Researcher: The target is the DUF2237 domain-containing protein from Planctomycetaceae bacterium TMED10, and the starting binder is the first baseline.

Target sequence: MAEQKNVLGGPLQVCCTSPMAGYYRDGSCRVAAGMEARNTLCAEVTEDFLEFTRLRGNDLITPNAELDFPGLKPGDRYCLCPRNWNEAFKAGVAPPVVLEATHLDTLESIDLDDLQAHAIDGKANIQ

Starting binder sequence: QSIREQVEEILDEAAGMPLKDRTPLYNELGRLYKANGIPPPPHETDVMSDMFRDILREWEAANQ

The predicted pose of the binder on its target:
Amino acid sequence: MAEQKNVLGGPLQVCCTSPMAGYYRDGSCRVAAGMEARNTLCAEVTEDFLEFTRLRGNDLITPNAELDFPGLKPGDRYCLCPRNWNEAFKAGVAPPVVLEATHLDTLESIDLDDLQAHAIDGKANIQ
Amino acid sequence: QSIREQVEEILDEAAGMPLKDRTPLYNELGRLYKANGIPPPPHETDVMSDMFRDILREWEAANQ
């Protein structure tokens, strides 16, 4: 598809360009050809989420030059795998979600009601 | 050994390990990908094996 949609049915918005989020590292949580719903959920990561997912083996804090990854701080936005978000949700530490930047295919794994309960304003505060 | 064979060998080794222990192998793949002009996947350990395979498939299709 030439245009990809968010979970609200609108055009998929940019998630974050610092770091460059997404499968294609273009700031948007796009679905790649042949990809099943991977890193499609735009979240504003929190200290509690970052620590939770790190302890489960998904270290998003530590910079990793081999993978061109600068590390995340609380308040950063990033394209997450819906499964990781859902595990945090079950544990009570799900980070806020930017619905306008979360790919429609996320709904294959996560109910819209659950995403909406964690939704924050998609408009960047200072950009 | 072809790049596909090298990648699958490393991914098979990683599959036998807990997620917390896989980072050195994913770093080795990252170096291999960069050496061949292939961008590595975004960092998210749970899905990295799948993304390495997806990227390689796309690269092979574009270069064959």

Nobody has measured binding here: the structures and the effects of every change alike come from a structure prediction model. Tell me what Y26H + E44Y does to affinity for the target.

Modeller: Lowers it, and by a large margin, in the predictions. Glu44 sits in the binder's loop, where it rests against the target's Leu80 and Cys81 and hydrogen-bonds to the Cys81 backbone and to Asn84. Tyr44 gives all of that up for slight contact with the target's Asn58, Leu60 and Tyr78. Position 26, in helix 2, only grazes the target's Leu67 with either residue. A likely reason is that the larger, uncharged tyrosine cannot replace glutamate's polar contacts, though the two changes are not separated. The baseline stays as it is.

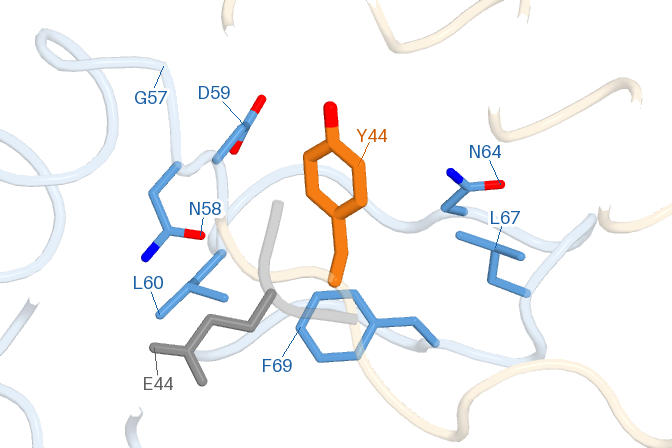
Close-up of E44Y, with the old side chain gray, the new one orange and the target's residues, among them Asn58, Leu60 and Leu67, in blue. Only one of the repeated predictions is pictured each time, with dashes for its possible hydrogen bonds; the description keeps to bonds found in a majority of the models.

Researcher: Can the R31L + H43G mutant out-bind the baseline?

Modeller: No, it is predicted to fall short. In helix 2, Arg31 lies against the target's Glu66 and forms a salt bridge with it; Leu31 keeps the contact but loses the charge pairing. In the loop, His43 touches the target's Phe69, and its side chain hydrogen-bonds to the Asp59 backbone. Gly43 keeps only faint contact with Asn58, Leu60 and Tyr78. Both changes remove side-chain interactions, which probably explains the drop, but their shares are unknown. Neither is carried forward.

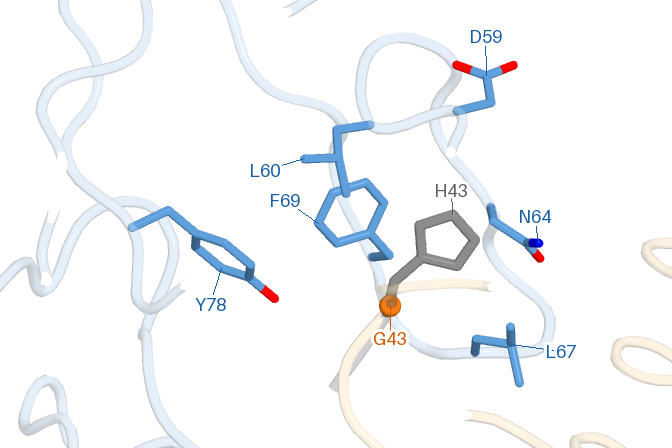
Close-up of H43G beside the target's Asp59, Leu67, Phe69 and Tyr78.

Researcher: Should I prioritize K34S when choosing which binders to make?

Modeller: No, deprioritize it; predicted binding falls. Lys34, in helix 2, hydrogen-bonds to the backbone of the target's Ala65 and Glu66 and forms a salt bridge with Asp68. Ser34 has no lasting contact with the target. Serine is short and uncharged, so it presumably can't stand in for lysine beside these acidic residues. This is a single change, so the loss belongs to position 34. The baseline keeps Lys34.

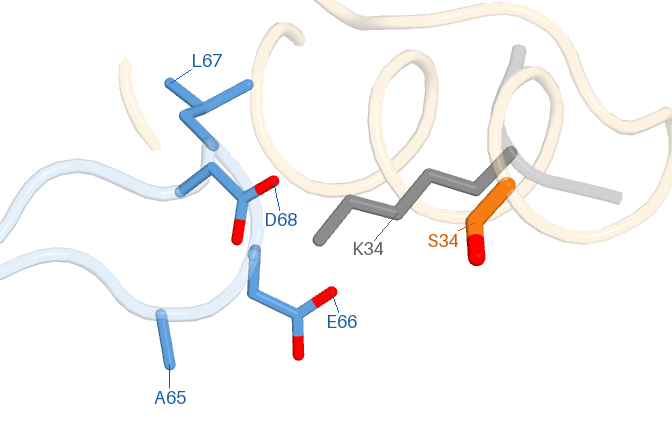
Close-up of K34S near the target's Ala65, Glu66 and Asp68.

Researcher: Tell me what H43L does to affinity for the target.

Modeller: Raises it, according to the model. Leu43 gives up histidine's hydrogen bond to the Asp59 backbone, but it stays against the target's Phe69 and adds contact with Leu67. The binder's own backbone at this position still hydrogen-bonds to the target's Tyr78. A nonpolar side chain plausibly suits these two nonpolar neighbors better than histidine does. Nothing else changes, so the gain comes from H43L, and this mutant becomes the baseline.

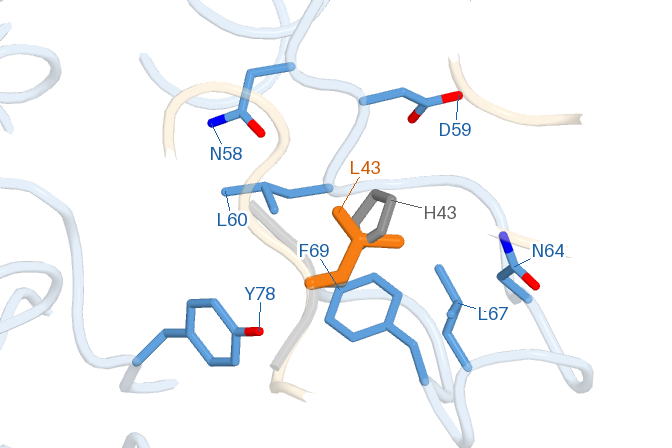
Close-up of H43L with the target's Asp59, Leu67, Phe69 and Tyr78.

Researcher: With Leu43 in place, can the L19P + N27E + L43G mutant out-bind the baseline?

Modeller: No, it is expected to fall far short. Gly43 swaps leucine's contact with the target's Leu67 and Phe69 for a light brush with the surface. In helix 2, Glu27 keeps asparagine's hydrogen bond to the target's Asn64 and its contact with Glu66, while position 19 has little contact before or after. Farther along, the binder's Glu58 loses its hydrogen bond to the target's Tyr23. Proline tends to disrupt helices and glycine has no side chain, so either could contribute; the mutant can't say which does. All three changes are dropped.

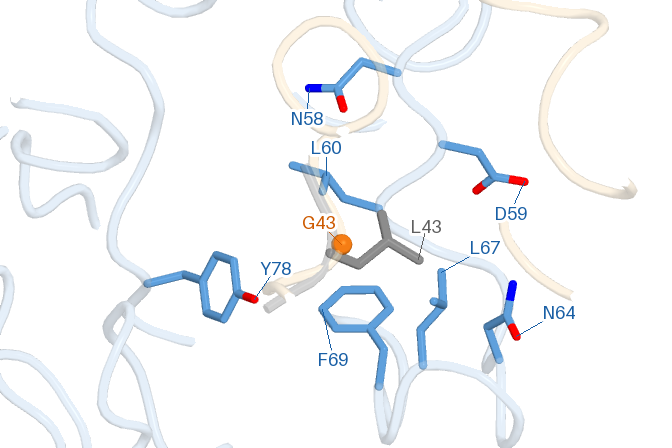
Close-up of L43G near the target's Leu60, Leu67, Phe69 and Tyr78.

Researcher: Should I prioritize D54W when choosing which binders to make?

Modeller: No, deprioritize it; the model expects weaker binding. Asp54, in helix 3, touches the target's Tyr23 and Met35 and forms a salt bridge with Arg38. Trp54 keeps both neighbors and adds Ala32, but the salt bridge goes. The binder's Asp50 also loses its salt bridge with Arg38 and ends up near the target's Glu36, another negative charge. The extra contact from a large aromatic ring apparently doesn't make up for the lost charge pairing. Asp54 stays in the baseline.

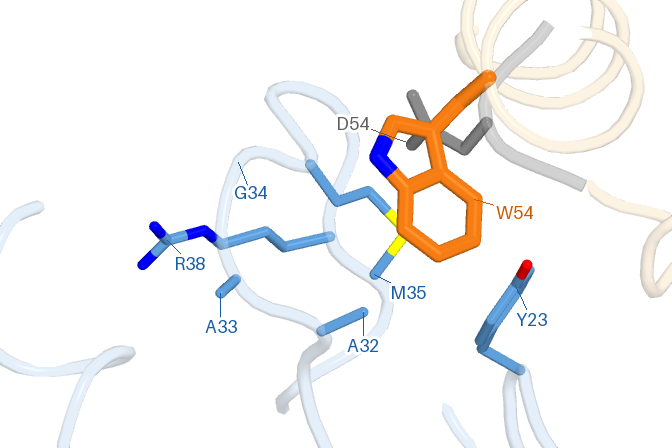
Close-up of D54W with the target's Tyr23, Ala32, Met35 and Arg38.

Researcher: Tell me what L43G + D46Q does to affinity for the target.

Modeller: Lowers it, with a large predicted drop. Gly43 again loses leucine's hold on the target's Leu67 and Phe69. Also in the loop, Asp46 has a salt bridge with the target's Arg83; Gln46 still touches that arginine but carries no charge to pair with it. A few new hydrogen bonds appear, including one from the binder's Glu44 to the target's Asn58. Losing nonpolar contact and a charge pair together may outweigh them, though the balance between the two changes is unresolved. The baseline is unchanged.

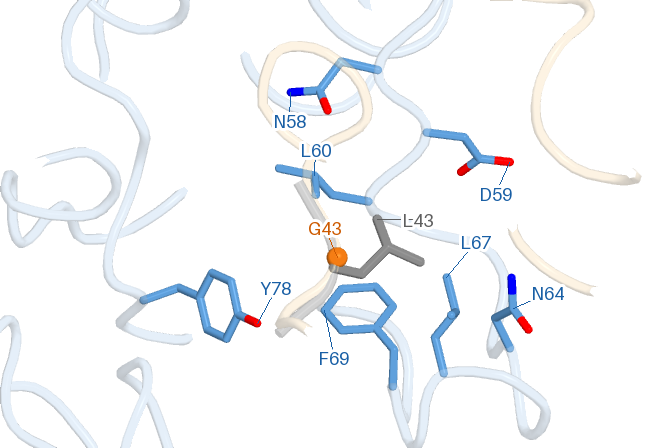
Close-up of L43G beside the target's Asn58, Leu67, Phe69 and Tyr78.

Researcher: Can the N27S + I55R mutant out-bind the baseline?

Modeller: Yes, in the predictions it can. Ser27, in helix 2, keeps what asparagine has: a hydrogen bond to the target's Asn64 and contact with Glu66. In helix 3, Ile55 lies against the target's Tyr23, and its backbone hydrogen-bonds there. Arg55 keeps both interactions, and its side chain adds hydrogen bonds to Tyr23's side chain and backbone. The new polar contacts are the likeliest source of the gain, but neither change is tested alone. Both enter the baseline.

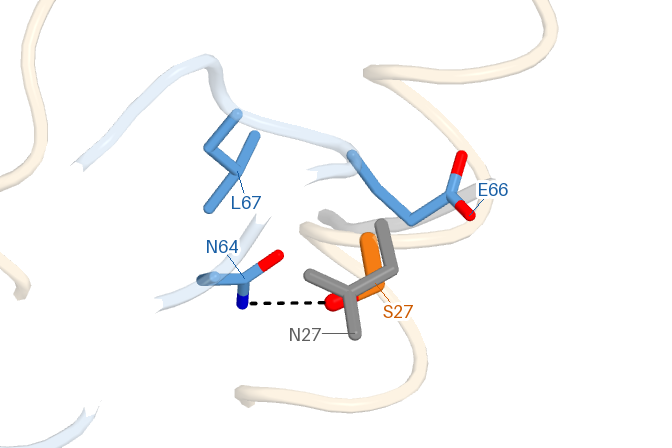
Close-up of N27S near the target's Asn64, Glu66 and Leu67.

Researcher: Now P39M + V47I + D50E. Should I prioritize it when choosing which binders to make?

Modeller: Yes, prioritize it; predicted binding rises. Pro39, in the loop, has no lasting contact, whereas Met39 lies against the target's Tyr24 and Arg25. Ile47, also in the loop, keeps valine's contact with Arg38 and Cys81 and reaches Asn39. At the start of helix 3, Glu50 still touches Arg38 but loses aspartate's salt bridge. The larger side chains at 39 and 47 probably help by covering more of the target, though the mutant doesn't divide the credit. All three changes join the baseline.

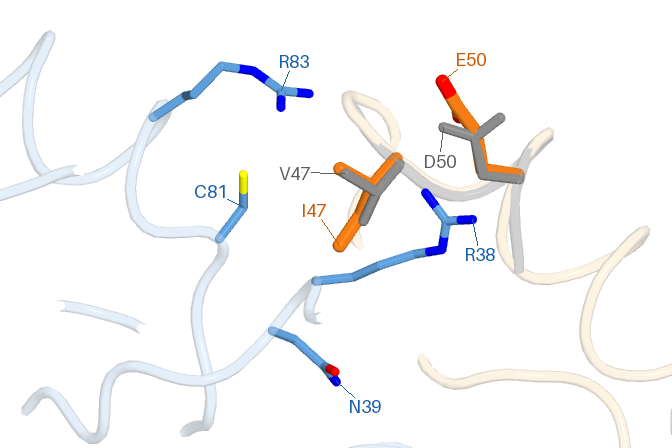
Close-up of V47I and D50E with the target's Arg38, Asn39, Cys81 and Arg83.

Researcher: Tell me what E50W does to affinity for the target.

Modeller: Leaves it about unchanged, by the model's estimate. Both Glu50 and Trp50 rest against the target's Arg38, and the baseline glutamate has no salt bridge there to lose. That shared contact may be why swapping an acid for a large aromatic residue matters so little. With no predicted advantage, the change is not adopted and Glu50 remains.

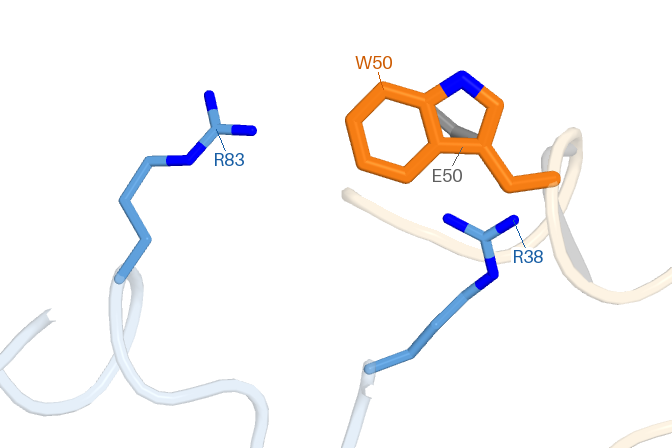
Close-up of E50W beside the target's Arg38 and Arg83.

Researcher: Can the F52A + E58Y mutant out-bind the baseline?

Modeller: No, the prediction has it falling short. Glu58, in helix 3, hydrogen-bonds to the target's Tyr23 and Tyr24 and lies against both, as well as against Met35. Tyr58 holds none of these contacts. Phe52, in the same helix, only skims the target's Leu67, and Ala52 loses even that; the binder's Met48 also comes away from Leu67. The lost contacts at 58 are the larger visible change and may account for much of the drop, but the pair isn't separated. Both original residues stay.

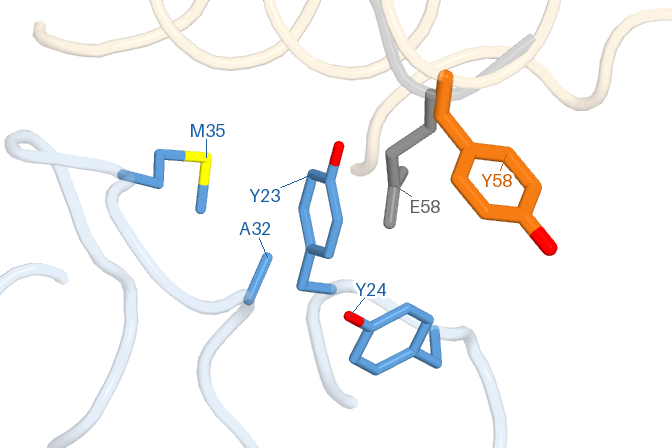
Close-up of E58Y near the target's Tyr23, Tyr24 and Met35.

Researcher: Should I prioritize Y26R + L43K + E50W when choosing which binders to make?

Modeller: No, deprioritize it; predicted binding falls steeply. The model can't place this mutant on the target with any certainty, so there are no new contacts to read. In the baseline, Leu43 sits against the target's Leu67 and Phe69, Glu50 touches Arg38, and Tyr26 has only marginal contact. Putting a charged lysine among nonpolar neighbors is a plausible problem, but the three changes arrive together and the cause stays open. None is kept.

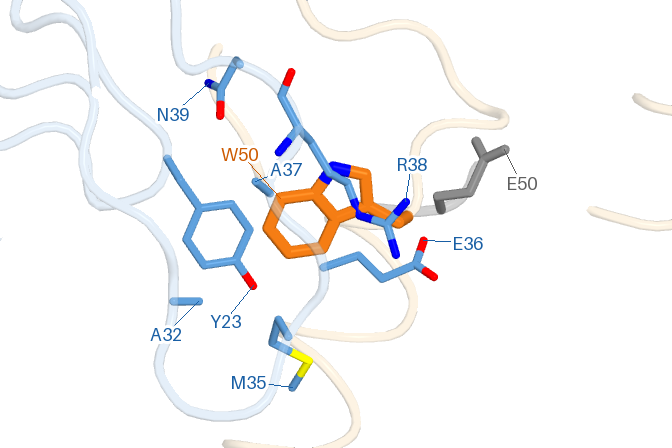
Close-up of E50W, laid onto the earlier design's pose, with the target's Met35, Glu36 and Arg38.

Researcher: Tell me what L43F + E50D does to affinity for the target.

Modeller: Leaves it roughly where it is, in the predictions. Phe43 keeps leucine's contact with the target's Leu67 and Phe69, adds Leu60, and preserves the backbone hydrogen bond to Tyr78. Asp50 regains a salt bridge with Arg38. Against that, the binder's Lys34 loses its contact with the side of Glu66, though the contacts alone don't show why the sum comes out even. The baseline keeps Leu43 and Glu50.

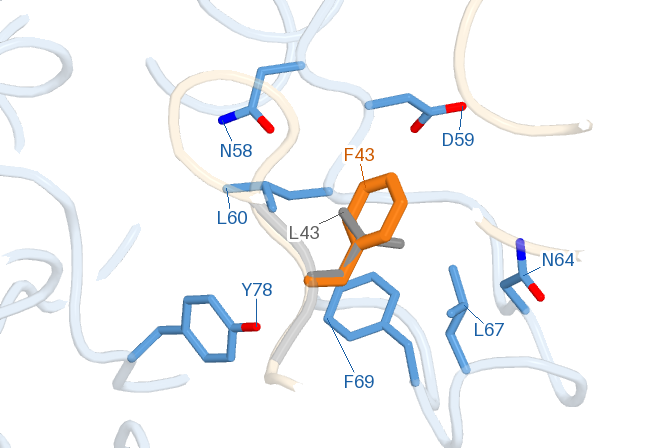
Close-up of L43F with the target's Leu60, Leu67, Phe69 and Tyr78.

Researcher: Can the E58I mutant out-bind the baseline?

Modeller: No, it is predicted to fall short. Ile58 still touches the target's Tyr23, but glutamate's hydrogen bonds to Tyr23 and Tyr24 disappear, along with its contact with Tyr24 and Met35. Isoleucine's side chain is nonpolar and can't form such hydrogen bonds, which likely explains the loss. The binder's Asp54 picks up hydrogen bonds to the backbone of the target's Glu36 and Ala37, evidently not enough to compensate. As a single change, this ties the drop to position 58, and Glu58 stays.

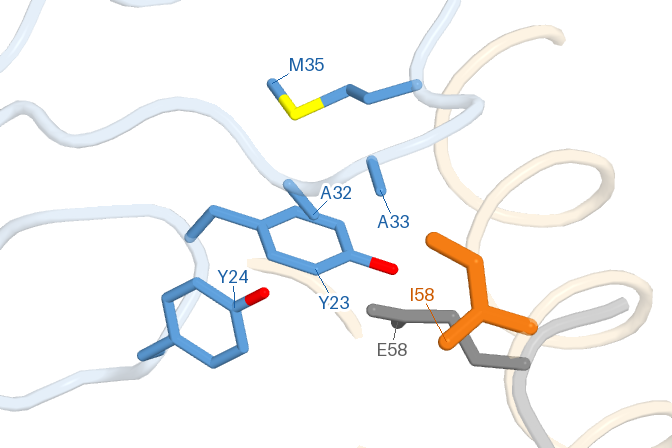
Close-up of E58I beside the target's Tyr23, Tyr24 and Met35.

Researcher: Should I prioritize R31Y + L43T + I47Q when choosing which binders to make?

Modeller: No, deprioritize it; the model predicts weaker binding. Tyr31 keeps arginine's contact with the target's Glu66. Thr43 holds on to Phe69 but loses Leu67, and Gln47 keeps Cys81 but loses Arg38 and Asn39. The more polar residues at 43 and 47 seem to cover less of the target, which fits the drop without showing which change matters most. The baseline stands.

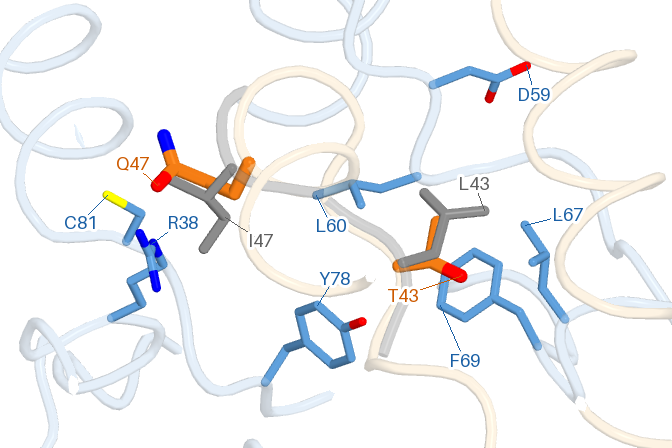
Close-up of L43T and I47Q near the target's Arg38, Leu67, Phe69 and Cys81.

Researcher: Tell me what T23I + K34R + M51S does to affinity for the target.

Modeller: Lowers it, with a large drop expected. Again the model finds no placement it trusts, so the new contacts are unknown. What is at stake is clearer: Lys34's bonds to the target's Ala65, Glu66 and Asp68, and Met51's contact with Tyr23 from helix 3. Thr23 barely meets Asn64. Arginine keeps lysine's positive charge, so loss of charge can't be the reason; the smaller, polar Ser51 may contribute, but that is unproven. All three changes are left out.

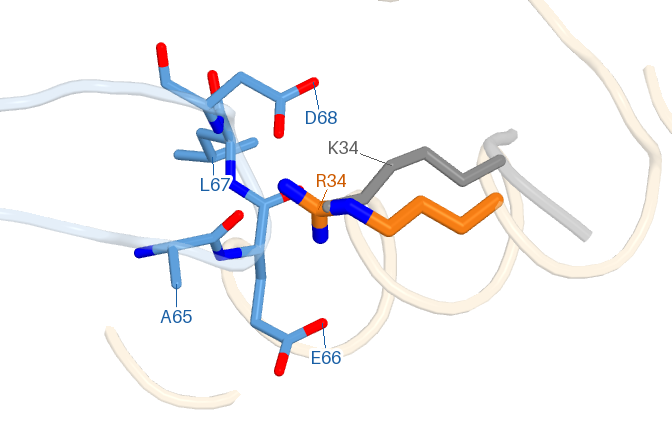
Close-up of K34R, laid onto the earlier design's pose, with the target's Ala65, Glu66 and Asp68.

Researcher: Can the S27M + K34Y + P42A mutant out-bind the baseline?

Modeller: No, it falls far short in the predictions, and its position on the target is too uncertain to interpret. The baseline has Ser27 hydrogen-bonded to the target's Asn64, Lys34 paired with Asp68, and Pro42 against Tyr23. Tyr34 has no positive charge to offer Asp68, a reasonable suspect, but the other two changes could matter as much. The baseline is kept.

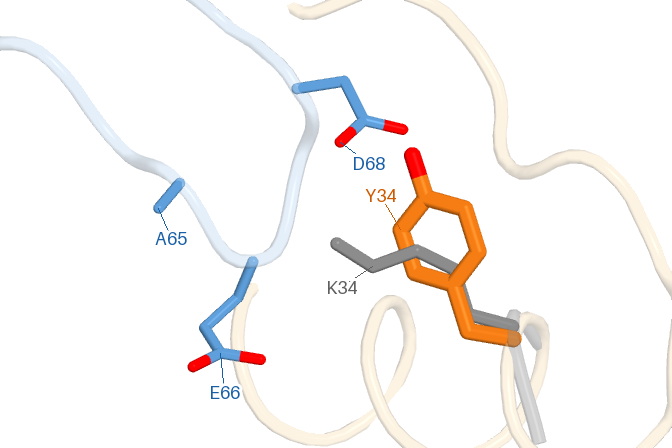
Close-up of K34Y, laid onto the earlier design's pose, with the target's Ala65, Glu66 and Asp68.

Researcher: Which design stands as the overall best?

Modeller: The baseline carrying P39M + V47I + D50E, on top of H43L and N27S + I55R. It is predicted to bind far better than the starting binder.

Best design sequence: QSIREQVEEILDEAAGMPLKDRTPLYSELGRLYKANGIMPPPLETDIMSEMFRDRLREWEAANQ

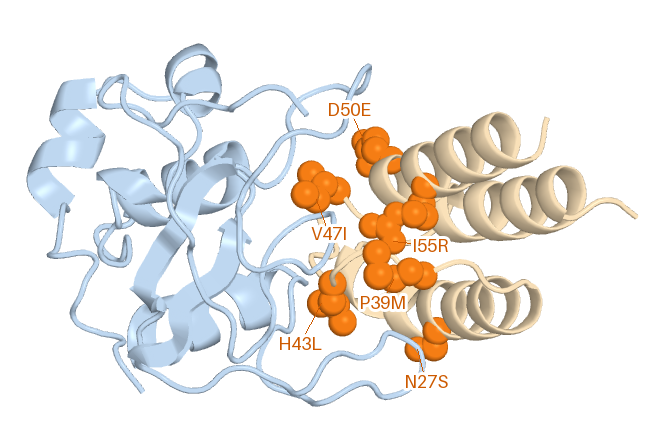
The whole complex, with the target pale blue, the binder pale orange and the side chains that differ from the start shown as orange spheres.

Researcher: So what does this target want from a binder?

Modeller: The predictions favor charged or polar side chains at the edges and a nonpolar one in the middle of the loop. The best-supported positions are those changed alone. Position 34 wants lysine, facing the target's Glu66 and Asp68; serine is worse, and arginine and tyrosine appear only in mutants that fail badly as a group. Position 43 wants a nonpolar residue against Leu67 and Phe69: leucine beats histidine, phenylalanine looks comparable alongside E50D, and glycine, lysine and threonine appear only in weaker mutants. Position 54 wants aspartate for Arg38, and position 58 wants glutamate for Tyr23 and Tyr24.

Other preferences are less certain because the changes came together. Glu44 and Asp46 look worth keeping for their polar contacts. Arg55 and Ser27 arrive in one improvement, Met39 and Ile47 in another. Position 50 is tolerant: glutamate and tryptophan come out about equal, as does aspartate when paired with L43F.

What to avoid, on these predictions, is trimming or neutralizing Lys34, trading away the acids at 54 and 58, or putting glycine at 43. Proline within helix 2 is a sensible caution too, though it is never tested alone.